Scientist: How does a nanobody grip a site where oily helix side chains lie beside strands offering hydrogen bonds? The target is an ABM domain-containing protein from Actinomycetes.

Target sequence: MSAENTKKPVIAITRFKAKPEDSEEVKDRHATLASTVRSAVPGLEEARLGRTEDGTWVGVWRWDSQESLRKAQELAHSLPEAEKAFALASDVTGDTLELLQES

Starting nanobody: QLQLVESGGGLVQPGGSLRLSCEASGFTSLIDAMGWYRQAPGKQRELVAFISRGGSTNYADSVKGRFTISRDNAKNTVYLQMNSLRPEDTAIYYCATELRPVFGSGPPYIYWGKGTPVTVSS

This is the structural model for those sequences.
């Protein structure tokens, strides 16, 4: 691929359920994980956490490239912060999308 | 550090048995699937047996009825009981682990052991 296509931003989406009583801890553990990952892997540009009307949590993490995302995904298998964050989560699903446009 | 530590390989006569073990360490999440591949000299590495986190198993046709895979999730350890061994089972046996990405999506991550040799010979 030409040099102009070497870095394409991607967004990693992670959806999960959690007990309502764990909501503040979910937020705290997400913040800690995001901080740890940002320090360890260059390329995490934004890490947002939201919740849908039906109560599904959605993490939306923007990466500067697929390569950066994959490095972070691999690292997370050995991060206690990732284990702790996902210990509160069930029914975890995810997507990764190429960022085609933003305004 | 992520490690796969294999044991149980060796030399055995046809018709004999061996039990392979593989302990995975350094992983902070439950491994989705664990199992064994093997590679004989001059051949491609092939699946032998895999077992999911929930206990579902998958075997190569050539070993069905002779080999049994099991796992201990608390120890992140997988076992392969190999019975009725044949000379064609001679190979280096590799432990493998498979994990889905922790966040987002993508192909699974496969981590490989260094392999343990098994020789079946009279």
């Amino acid at each position: 691929m030409s040099a102009e296509n070497t870095k394409k931003p991607v967004i990693a989406i992670t959806r999960f359920k959690a007990k309502p009583e764990d909501s503040e801890e979910v937020k705290d553990r997400h913040a800690t994980l995001a901080s740890t990952v940002r320090s360890a892997v260059p390329g995490l540009e934004e890490a947002r956490l939201g919740r849908t009307e039906d109560g599904t949590w959605v993490g939306v993490w923007r990466w500067d490239s697929q390569e950066s995302l994959r490095k972070a995904q691999e690292l997370a298998h050995s991060l206690p912060e990732a284990e702790k964050a996902f210990a509160l989560a069930s029914d975890v699903t995810g997507d990764t999308l190429e960022l085609l446009q933003e305004s | 550090q992520l490690q796969l530590v294999e044991s149980g390989g060796g030399l055995v006569q046809p018709g004999g048995s061996l039990r392979l073990s593989c302990e995975a360490s350094g992983f902070t999440s439950l491994i989705d699937a664990m199992g064994w591949y093997r590679q004989a000299p001059g051949k491609q590495r092939e699946l032998v047996a895999f077992i999911s986190r929930g206990g579902s198993t998958n075997y190569a046709d050539s070993v069905k009825g002779r080999f049994t895979i099991s796992r201990d999730n608390a120890k992140n350890t997988v076992y392969l009981q190999m019975n009725s061994l044949r000379p064609e089972d001679t190979a280096i046996y590799y432990c493998a682990t498979e994990l889905r990405p922790v966040f987002g999506s993508g192909p699974p991550y496969i981590y490989w052991g260094k392999g343990t040799p098994v020789t079946v010979s009279s």

Colleague: It has to match both chemistries. Every structure and binding verdict here is computed, not measured. Numbering runs sequentially along each chain, without an antibody scheme. Initially, the binder's CDR3 loop makes most contacts, while T28 in its CDR1 hydrogen-bonds to target H77.

Scientist: What does the CDR3 substitution V102->A do?

Colleague: It is predicted to impair binding severely. V102 rests against target A76, H77 and F86, but the alanine candidate cannot be placed reliably, leaving the cause uncertain. The starting design remains the reference, meaning the best so far, on which each candidate builds.

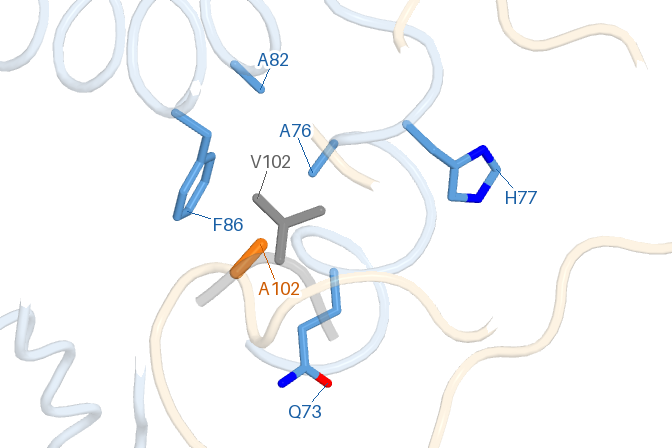
V102->A near target A76, H77 and F86, with the old side chain gray, the new orange and target residues blue. In every panel, a dashed line is a polar contact in that particular model; the text counts only contacts that most of the models share.

Scientist: And S29->A/Y109->K?

Colleague: The modelled interface improves greatly, making this the reference. In CDR1, previously unengaged position 29 now grazes target F86, A89 and V92. In CDR3, lysine gives up tyrosine's contacts with target R70 and E74 and only brushes H77. Binder T28 loses its hydrogen bonds, while F27 gains target H77 and A82, and binder Q1 bonds to target E83. This rearrangement may explain the gain, but neither substitution can be credited alone.

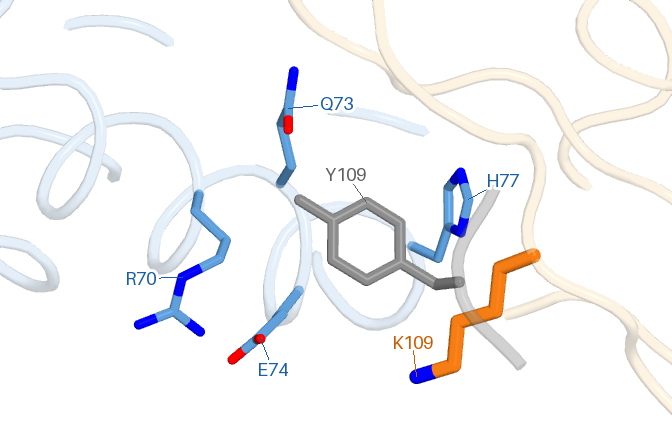
Y109->K beside target R70, E74 and H77.

Scientist: What about G26->L in CDR1?

Colleague: Predicted binding is essentially unchanged, so glycine stays. Leucine turns a glancing contact with target E83 into packing, but binder Q1 loses its bond there, perhaps an even trade.

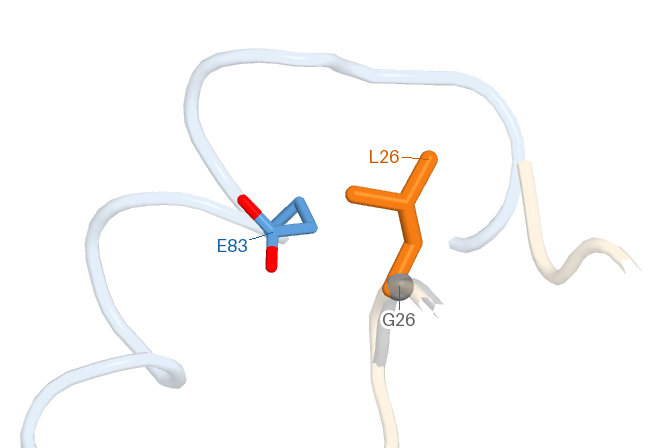
G26->L beside target E83.

Scientist: How does F27->K/R100->N fare?

Colleague: It is expected to reduce affinity. Lysine keeps target H77 but loses the ring's packing against A82 and E83, bonding to E83 through its backbone instead. In CDR3, asparagine exchanges target V92 and T93 for F86. Lost nonpolar contact at either position may contribute.

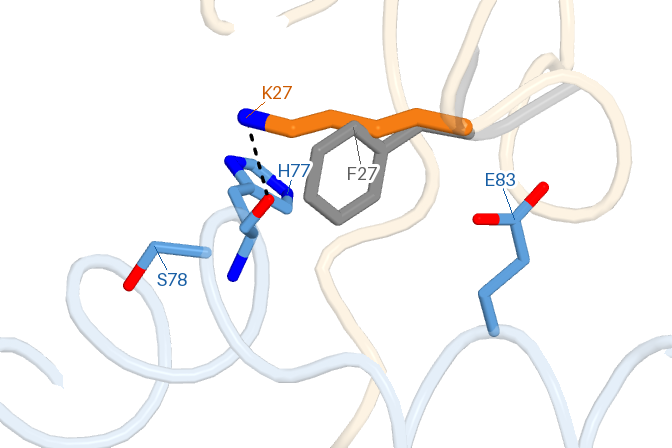
F27->K near target H77, S78 and E83, with the old binder overlaid on the new pose.

Scientist: And F103->D, in CDR3?

Colleague: The modelled interface deteriorates sharply, with no dependable placement. F103 occupies a pocket formed by target L33, V37, W61, A72 and A76. Aspartate probably suits it poorly, since burying a charge among nonpolar groups is costly.

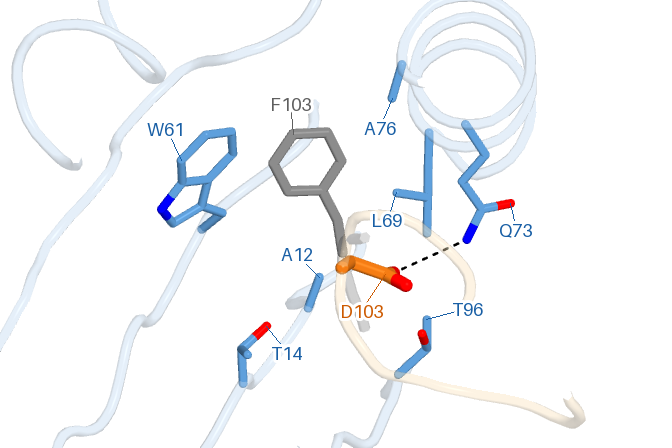
F103->D near target W61, L69, Q73 and A76.

Scientist: What happens with F27->Q/V102->F?

Colleague: This pair is predicted to impair binding. Glutamine loses target A82 while bonding to the L79 backbone. F102 adds target H77 to valine's contacts, but binder R100 loses its bond there, and F103 loses target V37. The larger ring may displace its neighbours, though its effect isn't isolated.

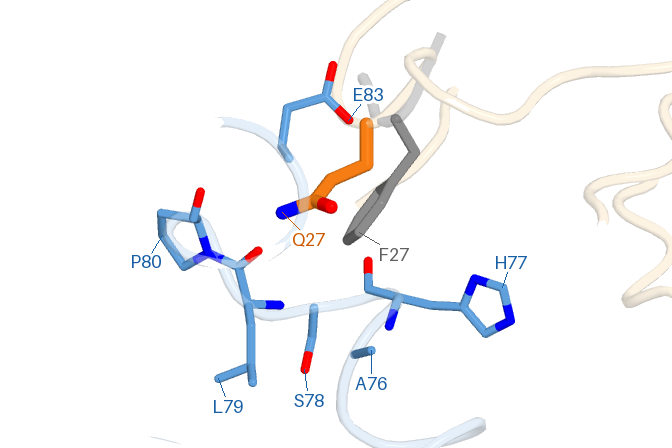
F27->Q near target H77, L79 and E83, with the old binder overlaid on the new pose.

Scientist: Consider R100->L/S105->Y, both in CDR3.

Colleague: That is expected to reduce affinity substantially. Leucine contacts target F86 and V92 but loses the backbone bond to H77. Tyrosine keeps a backbone bond to target T96 while losing serine's other bonds to T96 and Q73. Extra bulk apparently cannot replace those polar links.

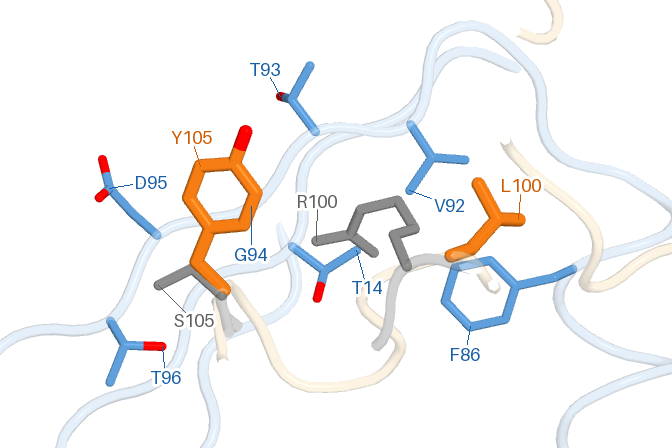
R100->L/S105->Y near target F86, V92, D95 and T96.

Scientist: And R100->S alone?

Colleague: The modelled interface is about as good, so the reference stands. Serine trades target V92 and T93 for F86 and preserves the backbone bond to H77, suggesting that arginine's charge and length are dispensable.

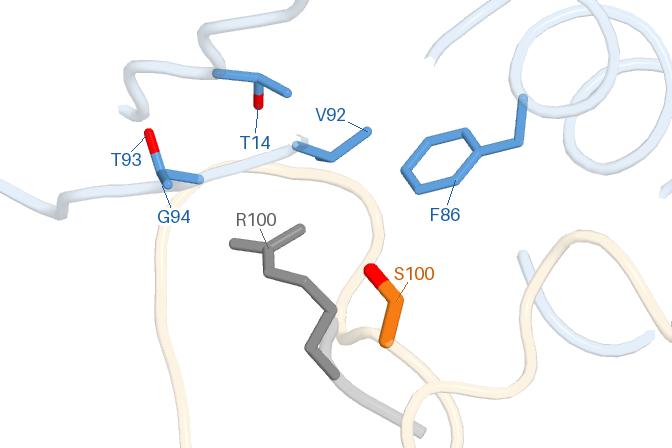
R100->S near target F86, V92 and T93.

Scientist: What does V102->A do on the current reference?

Colleague: Here it is expected to enhance affinity, and it is carried forward. Alanine releases target A76 and A82 but keeps F86, against which binder A29 now settles. The contacts don't fully explain the reversal, but the same substitution evidently behaves differently once S29->A/Y109->K is present.

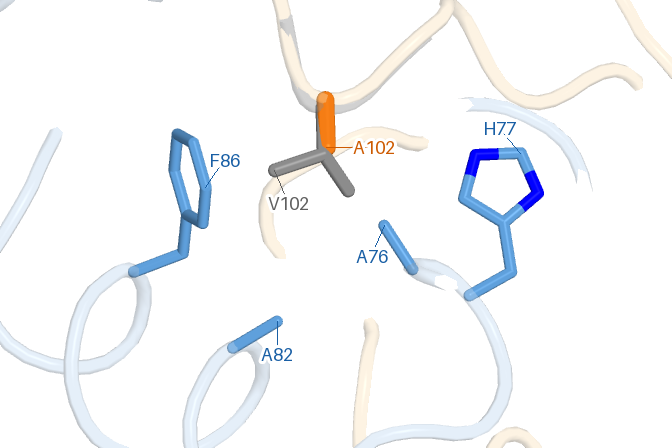
V102->A beside target A76, A82 and F86.

Scientist: How about F103->I/G104->S?

Colleague: The pair is predicted to impair binding heavily. Isoleucine retains target W61, A72 and A76 but no longer reaches L33 or V37. Serine keeps glycine's backbone bond to target T14 and adds bonds to D95 and T96, while binder S105 loses one. An underfilled pocket or a crowded loop could outweigh those additions.

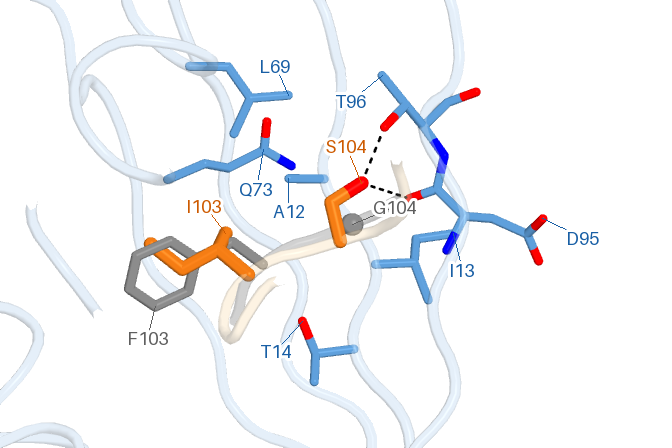
F103->I/G104->S near target T14, L69, D95 and T96.

Scientist: And R100->N/G104->N?

Colleague: The modelled interface deteriorates greatly. The reference's backbone bonds from these positions to target H77 and T14 can't be assessed in this candidate, whose placement is uncertain. Losing glycine's flexibility is one possible cause.

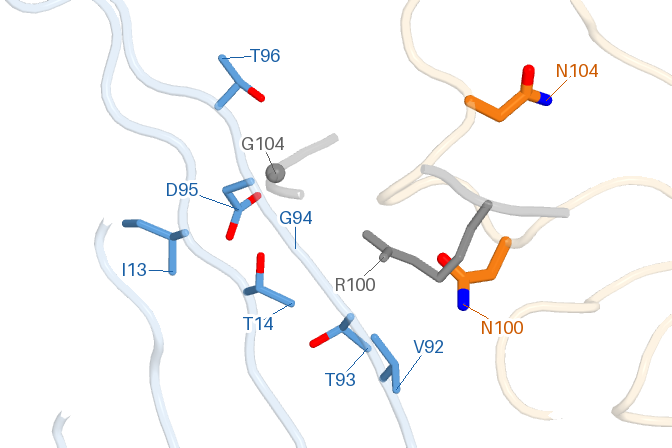
R100->N/G104->N overlaid on the earlier pose, near target T14, V92 and T93.

Scientist: What of F27->Y/G104->N?

Colleague: It is expected to reduce affinity sharply, again without a trustworthy arrangement. Tyrosine adds a hydroxyl to a ring that lay against target H77, A82, E83 and F86. The shared G104->N is suspect, though neither candidate isolates it.

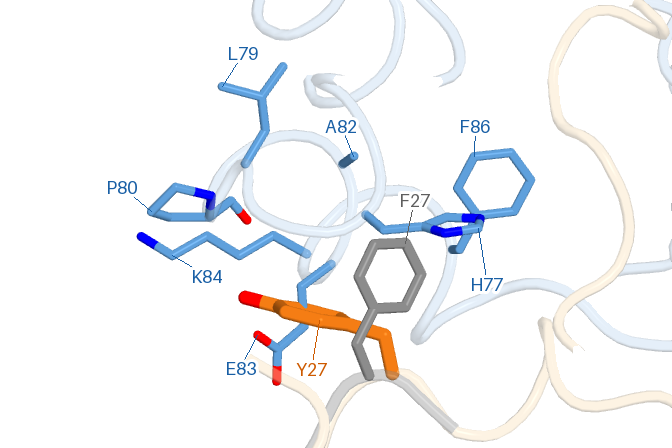
F27->Y overlaid on the earlier pose, near target H77, A82, E83 and F86.

Scientist: And R100->F/S105->R?

Colleague: Together they are predicted to impair binding severely. Phenylalanine keeps the backbone bond to target H77 but loses V92 and T93. Arginine forms a salt bridge with target D95, yet sacrifices serine's side-chain bonds to T96. A short hydroxyl may fit this strand better than a long cation.

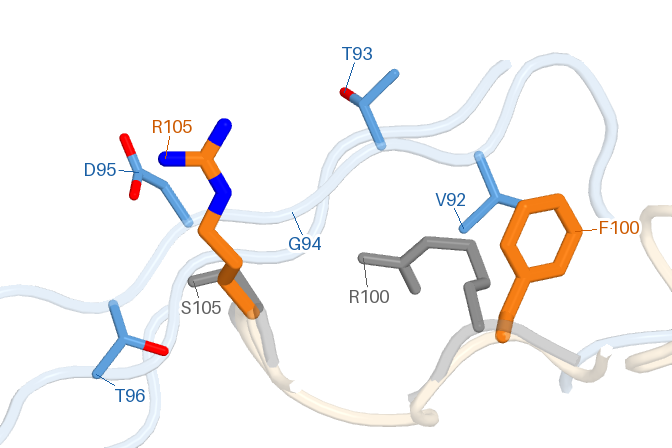
R100->F/S105->R near target V92, T93, D95 and T96.

Scientist: What does T28->I/D32->T do in CDR1?

Colleague: The modelled interface improves, and this becomes the reference. Neither position holds a steady target contact before or after, while binder A29 shifts from target F86 to A89. An effect on loop shape is possible, but the contacts don't explain the gain.

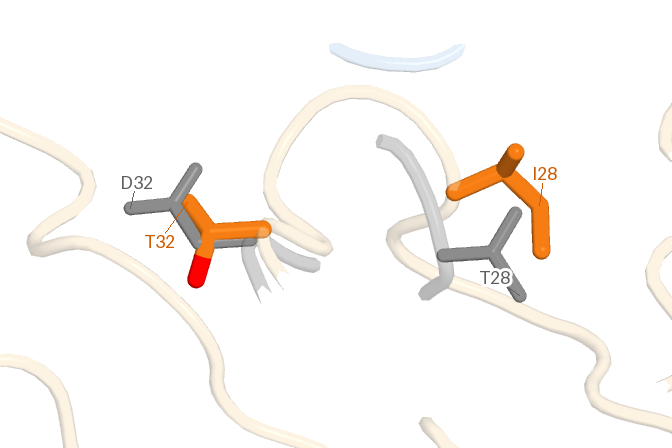
T28->I/D32->T, with no target residue close enough to draw.

Scientist: How does A102->L/S105->G compare?

Colleague: It is expected to reduce affinity greatly. Leucine adds target A76 and H77, while binder R100 loses its bond to the latter. Glycine makes backbone bonds to target D95 and T96 but lacks serine's hydroxyl. Crowding, the missing hydroxyl or both may be responsible.

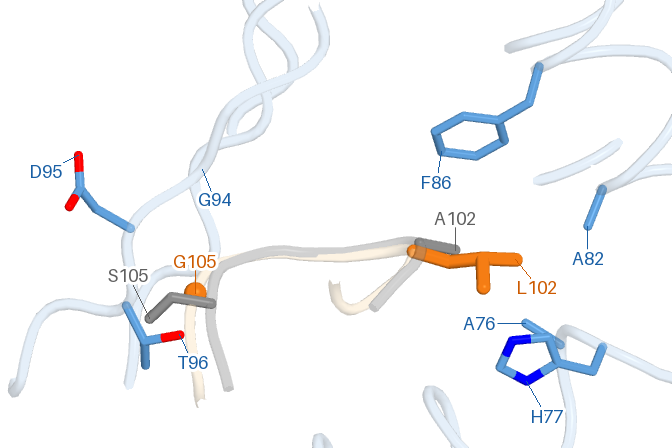
A102->L/S105->G near target H77, F86, D95 and T96.

Scientist: And G104->T/Y111->L?

Colleague: The modelled interface deteriorates drastically, and no reliable geometry emerges. Threonine adds a branched side chain where glycine bonded to target T14. Leucine removes the CDR3 tyrosine that both touched and hydrogen-bonded to target H77. Either could matter.

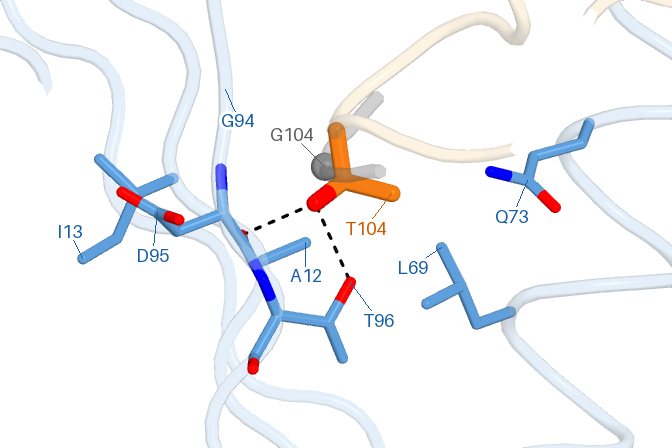
G104->T near target A12, L69, Q73 and T96.

Scientist: What about G104->R by itself?

Colleague: It is predicted to impair binding severely. Arginine reaches target L69 and Q73, but the backbone bond to T14 disappears, as do those from binder R100 and S105 to target H77 and Q73. With the other substitutions here, this suggests that side chains disturb the loop's fit.

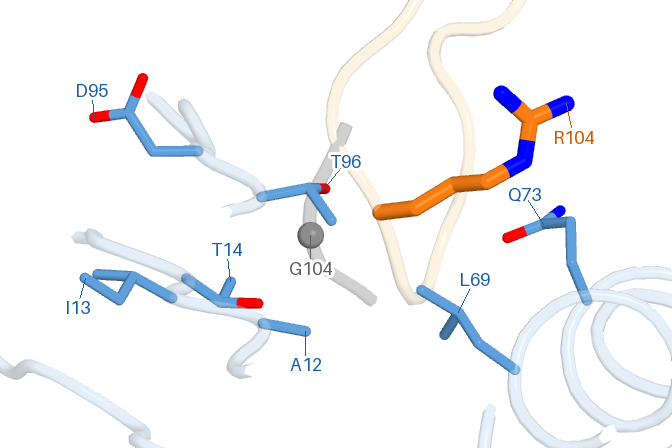
G104->R near target T14, L69 and Q73.

Scientist: Which design is best overall?

Colleague: The one carrying T28->I/S29->A/D32->T/V102->A/Y109->K. Its interface is confidently modelled, and the combination is expected to enhance affinity greatly over the start.

Final sequence: QLQLVESGGGLVQPGGSLRLSCEASGFIALITAMGWYRQAPGKQRELVAFISRGGSTNYADSVKGRFTISRDNAKNTVYLQMNSLRPEDTAIYYCATELRPAFGSGPPKIYWGKGTPVTVSS

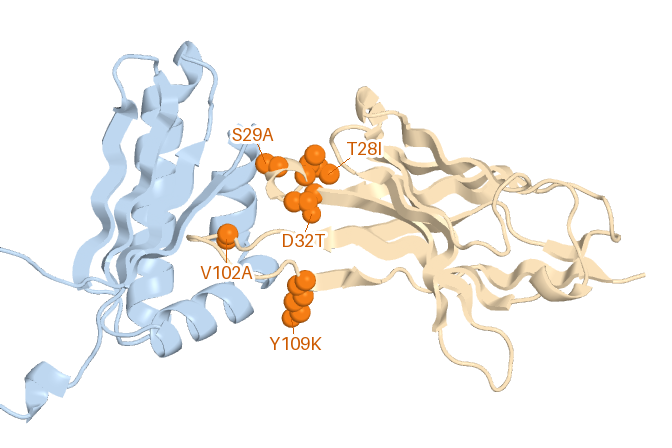
The final complex, with the target pale blue, the binder pale orange and side chains differing from the start as orange spheres.

Scientist: So what does this target want from a binder?

Colleague: The predictions favor a CDR3 with phenylalanine at 103 filling the nonpolar pocket, glycine at 104 bonding to target T14, and a small hydroxyl at 105 for target T96. Alanine suits 102 once A29 and K109 are present, and 100 accepts arginine or serine, both keeping the backbone bond to target H77. Binder F27 and Y111 supply aromatic contacts with that histidine, although their value, like that of S105, is inferred from paired substitutions. The models argue against charge at 103, side chains at 104, and bulk at 102 or 105, even when new contacts form.